# Fitting a minibinder to a helical face of S-adenosylmethionine decarboxylase

How does a small protein hold on to a surface where aromatic rings, alanines and a glycine lie among charged and polar side chains? It has to shield nonpolar atoms from water without crowding them or stranding a polar group. That is the problem posed by a largely helical site on S-adenosylmethionine decarboxylase proenzyme from Comamonadaceae.

Target sequence: MRGLHLTADLYQCRCEGRWLTDAQQLGQFARQAAEAVGLVVEREMAHVDASGGAMAALLLAGSHVCLHTWPQERGVTVDVCLAHAQDDFSAKARGLMFALVQRFQPEWTEQRSLDRGDGE

Starting minibinder, 65 residues: GGVVYNINEVEDVEEEAKELLKVKGKYLENVMKFILKTAKEDGDKESEKKAKEILEMVQKLMAQQ

None of these binders has been made or tested, so every structure and binding effect is computed. Each candidate carries one or two mutations in the binder and is compared with the parent, the best design up to that point.

## The N-terminal loop and the helices

What happens with lysine in place of Tyr5 and tyrosine in place of Thr38?

Prediction: The modelled interface deteriorates sharply. In the parent's loop, Tyr5 lies against target Pro106, Glu107, Trp108 and Thr109, with hydrogen bonds to target Gln102 and the Glu107 backbone. Lysine only grazes Gln102, and binder Asn6 loses its hydrogen bond to target Gln105. On helix 2, Tyr38 keeps threonine's contact with target Phe29, reaches Trp19 and hydrogen-bonds to Gln32. The loop's losses probably outweigh these gains, though neither mutation is tried alone.

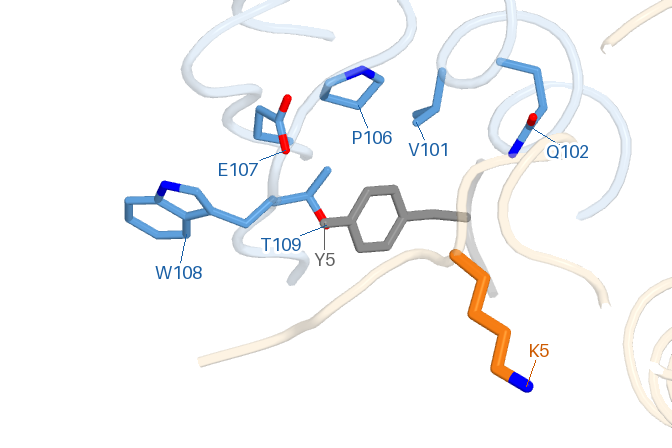
Lysine (orange) in place of Tyr5 (gray), with target residues in blue, including Gln102, Glu107 and Trp108. These views use one predicted model apiece and draw its polar contacts as dashes; only those that persist from model to model count as bonds in the text.

What is the effect of threonine in place of Ser47?

Prediction: The mutation is predicted to be tolerated, and the parent stays. Neither residue makes a lasting target contact from this spot on helix 3, which plausibly explains why an added methyl group matters little.

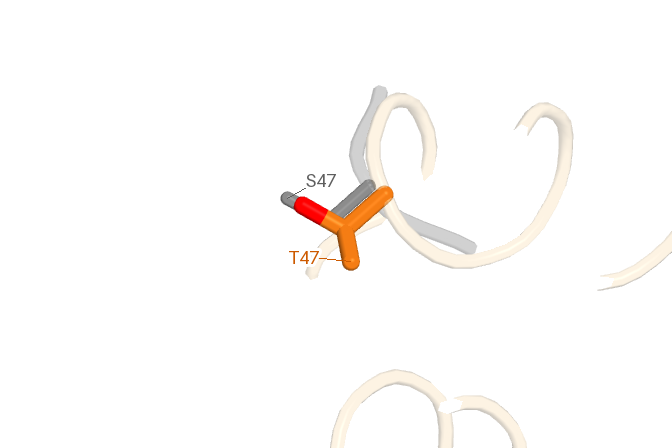
Threonine in place of Ser47, with no target residue near enough to draw.

## Helix 2 and its neighbors

How does the binder fare with threonine in place of Val4 and lysine in place of Phe34?

Prediction: This candidate is a far poorer predicted binder. Val4, in the loop, only brushes target Phe98, whereas Phe34 on helix 2 nestles among target Phe29, Gln32, Ala33, Ala36 and Ala99. The candidate cannot be placed reliably on the target. A charge in that mostly nonpolar hollow is the likelier cause, although the pair leaves this unproven.

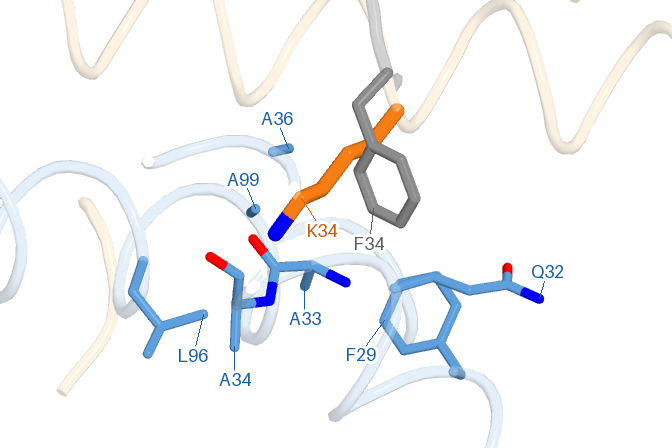
Lysine in place of Phe34, overlaid on the parent's pose near target Phe29, Ala33, Ala36 and Ala99.

What about tyrosine in place of Phe34?

Prediction: It is predicted to be severely damaging, and no dependable binding arrangement emerges. Tyrosine keeps the ring that fits against the target's alanines and adds only a hydroxyl, suggesting that the hollow lacks room or a hydrogen-bond partner for it.

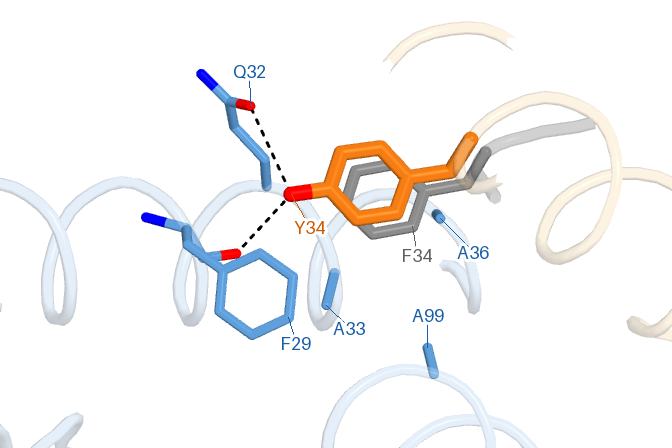
Tyrosine in place of Phe34, with target Phe29, Gln32, Ala33, Ala36 and Ala99.

What follows from lysine in place of Glu9 and methionine in place of Tyr27?

Prediction: The candidate is predicted to bind more weakly. Tyr27, on helix 2, rests against target Val37, Asp88, Ala91 and Lys92 and hydrogen-bonds to Asp88. Methionine keeps the other contacts but loses Asp88. Binder Lys26 also loses its salt bridge to that aspartate, and binder Val31 leaves target Ala99. In the loop, Glu9 only skims target Arg14, while Lys9 gains a salt bridge to target Glu107 and a hydrogen bond to its backbone, apparently too little to compensate.

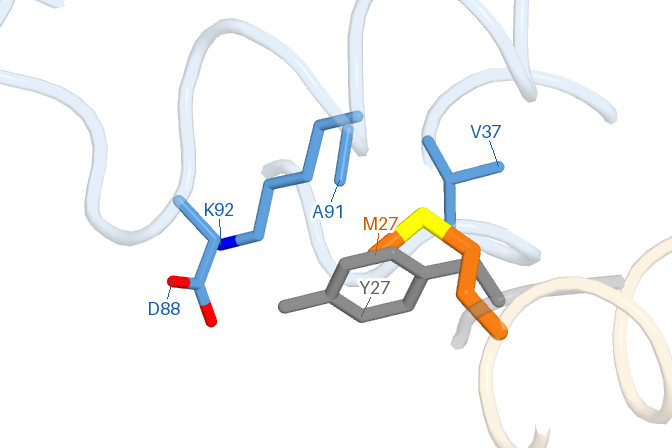
Methionine in place of Tyr27, with target Val37, Asp88, Ala91 and Lys92.

How do leucine in place of Val23 and arginine in place of Tyr27 perform?

Prediction: The pair is computed to be highly unfavorable. Val23, on helix 1, has only a glancing contact with target Arg94. Arginine at position 27 could in principle pair with target Asp88, but the candidate finds no trustworthy placement. Losing the ring and bringing positive charge near target Lys92 may be responsible, though leucine could contribute.

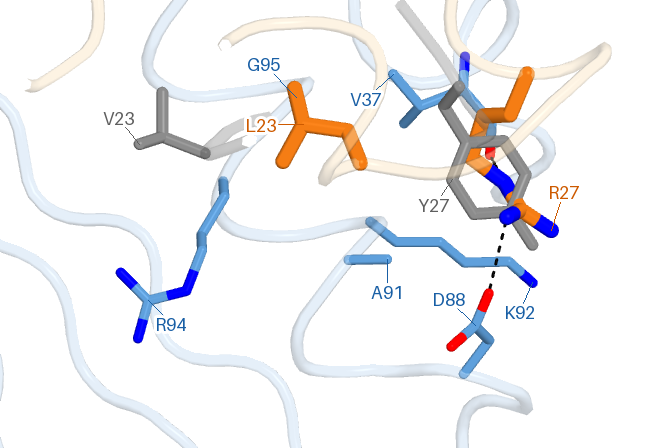
Arginine in place of Tyr27 and leucine in place of Val23, near target Asp88, Lys92 and Arg94.

What does glycine in place of Phe34 do?

Prediction: The modelled interface deteriorates greatly, leaving the binder's position uncertain. Glycine presumably vacates the hollow beside target Phe29, and its flexibility may also loosen helix 2.

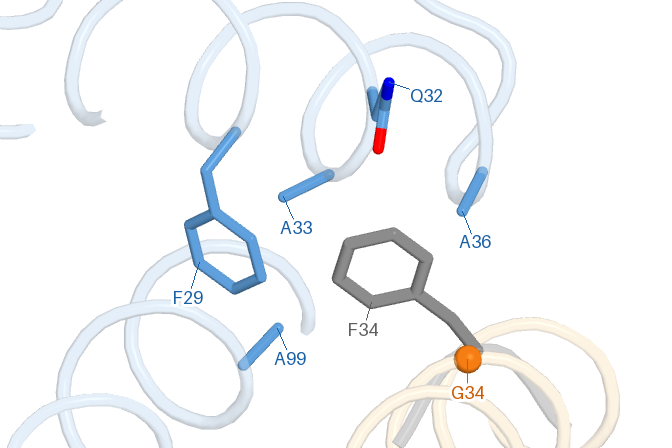
Glycine in place of Phe34, facing target Phe29, Ala33, Ala36 and Ala99.

And aspartate in place of Phe34?

Prediction: This candidate is predicted to bind far more weakly, with no credible docked structure. A short carboxylate is costly to remove from water, and none of the ring's former partners offers a positive charge, which likely explains the result.

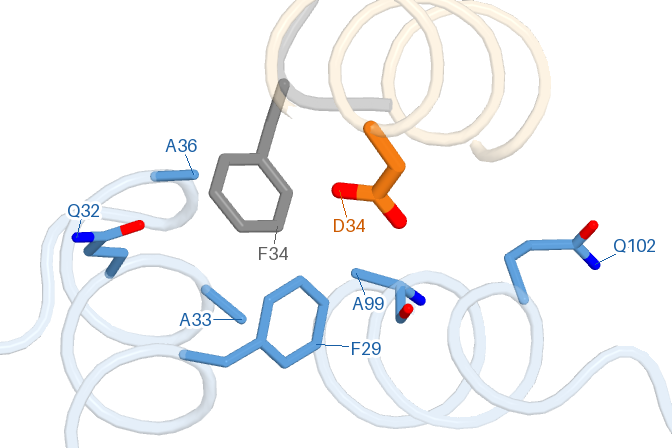
Aspartate in place of Phe34, overlaid on the parent's pose near target Phe29, Gln32 and Ala99.

How does histidine in place of Phe34 compare?

Prediction: It is computed to be strongly unfavorable, and its contacts cannot be assigned with confidence. Histidine is flat and aromatic but smaller and more polar. Together with tyrosine, it suggests that the hollow selects for size and nonpolar character as well as a ring.

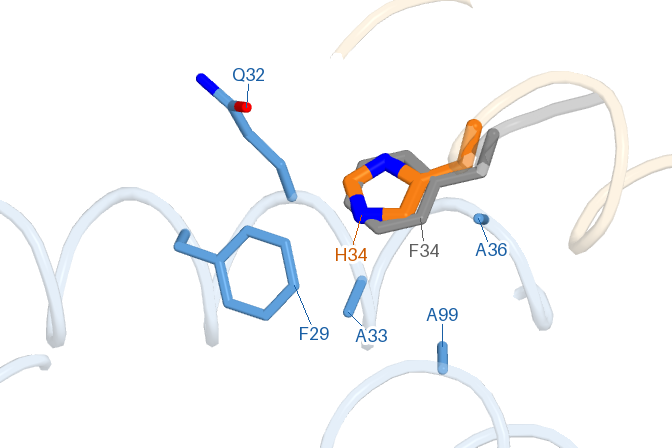
Histidine in place of Phe34, with target Phe29, Gln32, Ala33, Ala36 and Ala99.

## Helices 1 and 2 against the target helices

What comes of isoleucine in place of Leu20?

Prediction: The mutation is predicted to be very damaging. Leu20, on helix 1, presses against target Phe98, which isoleucine scarcely reaches. Binder Asn6 gains packing against target Gln105 without rescuing the design. Leucine and isoleucine are isomers, so the cause is probably shape: branching nearer the backbone puts less bulk against the ring.

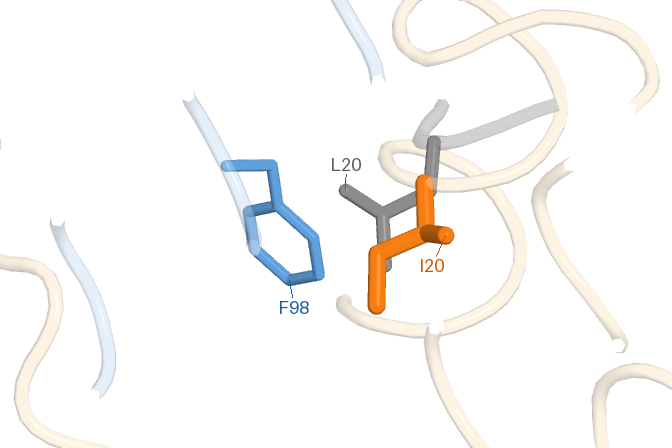
Isoleucine in place of Leu20, beside target Phe98.

What happens with alanine in place of Leu28?

Prediction: The modelled interface improves, and this candidate becomes the parent. Leu28, on helix 2, only grazes target Phe98, and alanine has no persistent target contact. Elsewhere, binder Ile7, Val23 and Lys24 gain contacts with target Phe98, Arg94 and Gly95, respectively, while binder Lys26 loses its salt bridge to target Asp88 and binder Val31 leaves target Ala99. The smaller, helix-friendly residue may let its neighbors settle more comfortably.

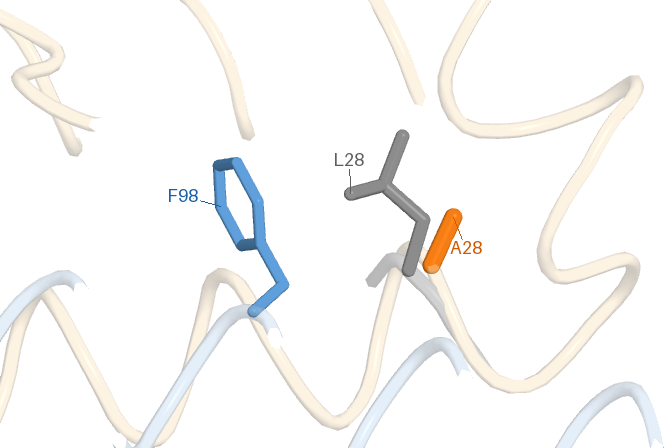
Alanine in place of Leu28, with target Phe98.

What is the result of serine in place of Asn30 and histidine in place of Phe34?

Prediction: This is a poorer predicted binder than the new parent. Serine preserves asparagine's hydrogen bond from helix 2 to the backbone of target Ala36. Histidine now sits against target Phe29, Gln32, Ala33 and Ala36 but misses Ala99, consistent with an incomplete fit. Whether binder Ala28 or Ser30 allows it to dock this time is unresolved.

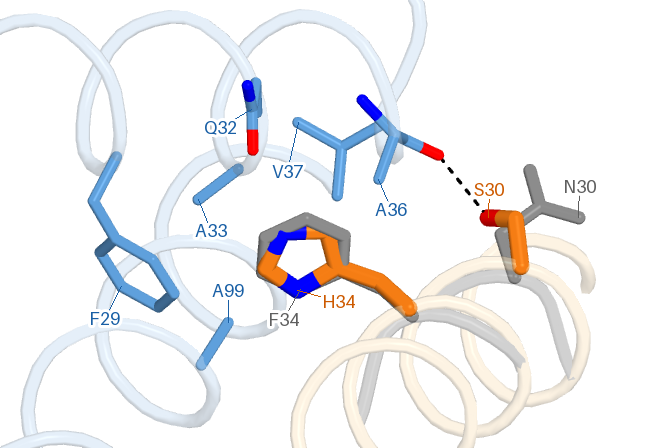
Histidine in place of Phe34 and serine in place of Asn30, near target Phe29, Ala36 and Ala99.

How does leucine in place of Lys24 fare?

Prediction: It is predicted to be advantageous and is carried forward. Lys24, on helix 1, lies along target Arg94, Gly95 and Phe98, and leucine retains Arg94 and Gly95. Binder Val3 takes over from Ile7 against target Phe98, binder Lys26 regains its salt bridge, and binder Asn30 loses its hydrogen bond to target Ala36. Removing a positive charge beside target Arg94 may relieve repulsion.

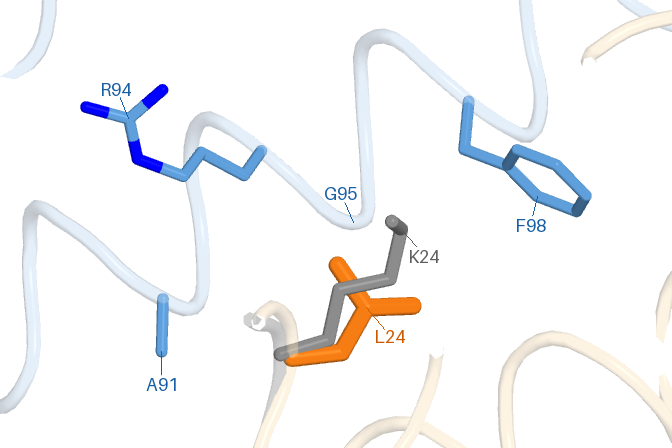
Leucine in place of Lys24, with target Ala91, Arg94, Gly95 and Phe98.

What about glutamine in place of Glu16 together with glutamine in place of Leu24?

Prediction: The candidate is predicted to bind more tightly, and both mutations pass into the parent. Position 16, on helix 1, just brushes target Phe98 before and after. Gln24 keeps target Gly95 but leaves Arg94, as does binder Val23, and the salt bridge from binder Lys26 disappears. These contacts do not explain the gain, and neither mutation can be credited alone. Position 24 evidently need not be hydrophobic.

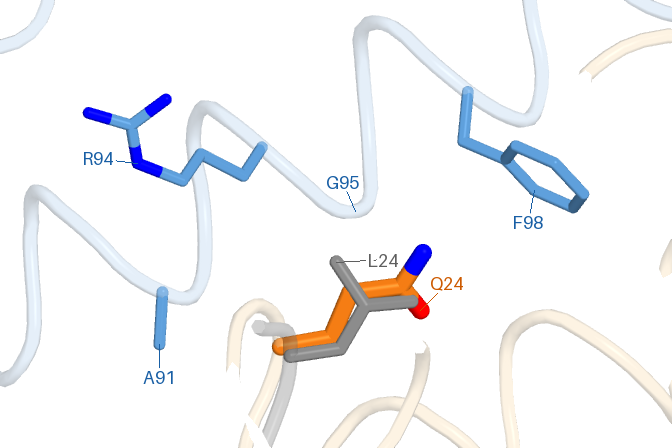
Glutamine in place of Leu24, with target Ala91, Arg94, Gly95 and Phe98.

## The loop and the rim of the site

What is the effect of tyrosine in place of Ile7?

Prediction: Predicted binding is essentially unchanged, so the parent stays. Both residues lean on target Gln102, but Tyr7 lacks isoleucine's backbone hydrogen bond to it. New contacts from binder Asn6 and Asn8, including hydrogen bonds to the target's Pro106 backbone and Gln105, may offset the loss.

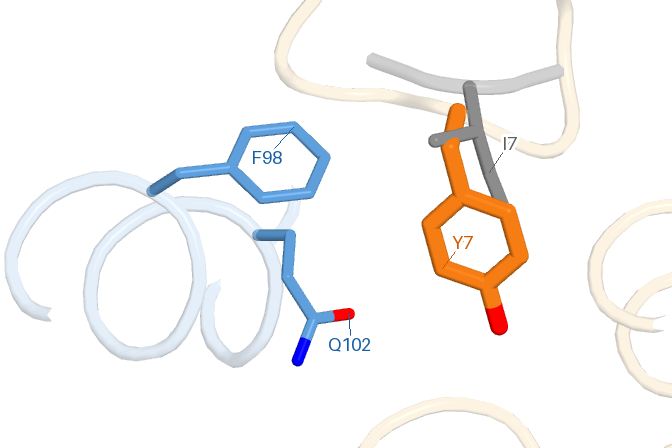
Tyrosine in place of Ile7, with target Phe98 and Gln102.

What follows from histidine in place of Asn6 and arginine in place of Ile7?

Prediction: The pair is predicted to be tolerated, with no clear gain, and is not kept. Where Asn6 makes only faint contacts, His6 meets target Trp108. Arg7 leaves target Gln102 for a salt bridge and backbone pairing with Glu107, but approaches the like charge of target Arg14. Binder Gly2, Val3 and Val4 engage target Glu110, Gln111 and Trp108, while Val3 and Tyr5 release target Phe98 and Tyr5 releases Val101. The loop seems to exchange one grip for a comparable one.

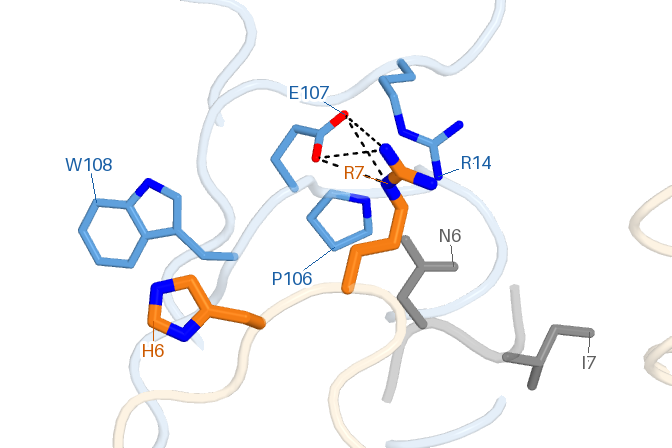
Arginine in place of Ile7 and histidine in place of Asn6, with the parent overlaid on the new pose near target Arg14, Glu107 and Trp108.

What does tyrosine in place of Lys26 do?

Prediction: It is computed to be roughly neutral, and the parent is retained. Lys26, on helix 2, hardly reaches target Asp88 in this parent, so there is probably little to lose. Tyrosine finds no stable partner, although binder Tyr5 gains a backbone hydrogen bond to target Gln102.

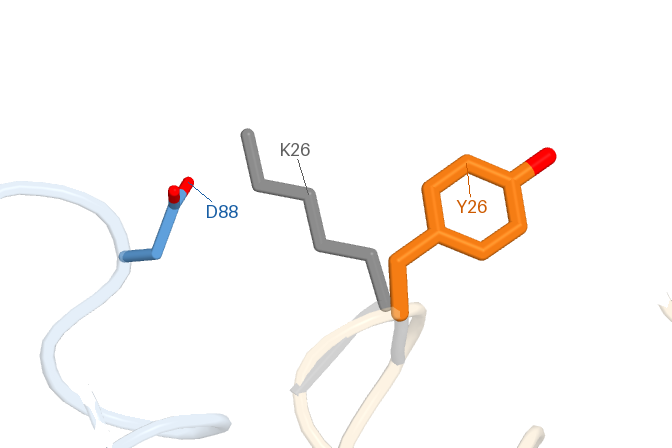
Tyrosine in place of Lys26, with target Asp88.

How do phenylalanine in place of Tyr5 and methionine in place of Gln16 perform?

Prediction: The modelled interface holds about level, and neither mutation is kept. In this parent, Tyr5 contacts target Phe98, Val101 and Gln111, hydrogen-bonding to the last. Phe5 instead lies along target Pro106 through Thr109, with a backbone hydrogen bond to Gln102. Binder Met16 and Ile7 gain target Phe98 as binder Val3 and Val31 lose it, and Ile7 stops packing against target Gln102. The exchanges appear to cancel.

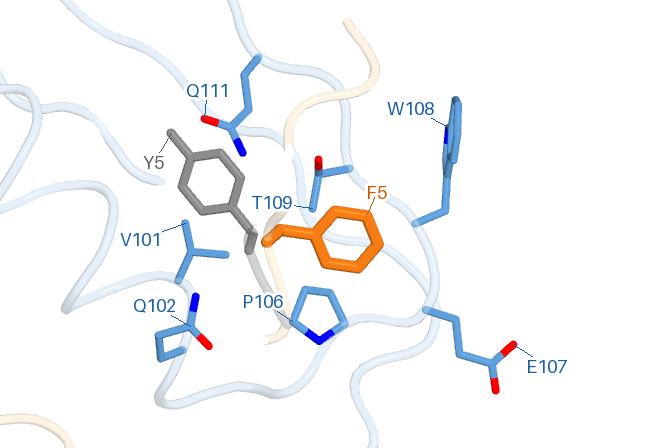
Phenylalanine in place of Tyr5, near target Val101, Gln102, Trp108 and Gln111.

## The interface as a whole

The best design has glutamine in place of Glu16, glutamine in place of Lys24 and alanine in place of Leu28. It is a far better predicted binder than the starting design, and its interface is modelled with confidence.

Final sequence: GGVVYNINEVEDVEEQAKELLKVQGKYAENVMKFILKTAKEDGDKESEKKAKEILEMVQKLMAQQ

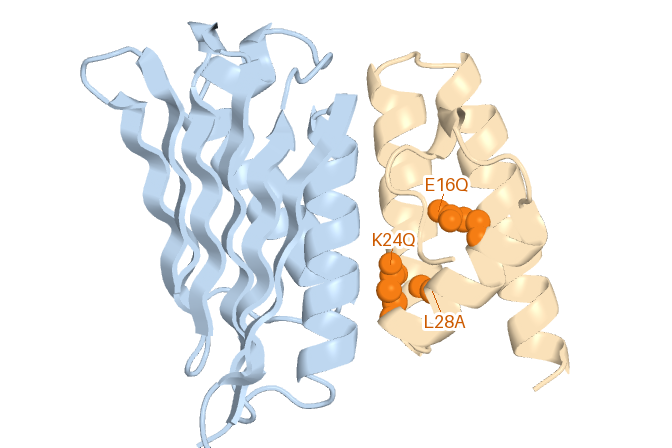
The final complex, with the target pale blue, the binder pale orange and side chains that differ from the start as orange spheres.

The predictions favor an interface carried by helix 2. Binder position 34 calls for phenylalanine against target Phe29 and the nearby alanines, since every candidate replacing it fares worse. Position 27 appears to suit tyrosine, which combines packing with a hydrogen bond to target Asp88, though that evidence comes from paired mutations. On helix 1, position 20 favors leucine over isoleucine against target Phe98. Binder Val31 and Ile35 also cover that ring, and Asp42 forms salt bridges with target Arg18 and Arg103, but these positions are never varied.

Around this core, the predictions favor a small residue at binder position 28, an uncharged one at 24 and probably an aromatic ring at 5. Positions 6, 7, 26 and 47 accept the changes tried. They argue against adding polarity or charge at 34, removing the rings at 27 and 34, and assuming that a similar side chain will fit a closely packed position.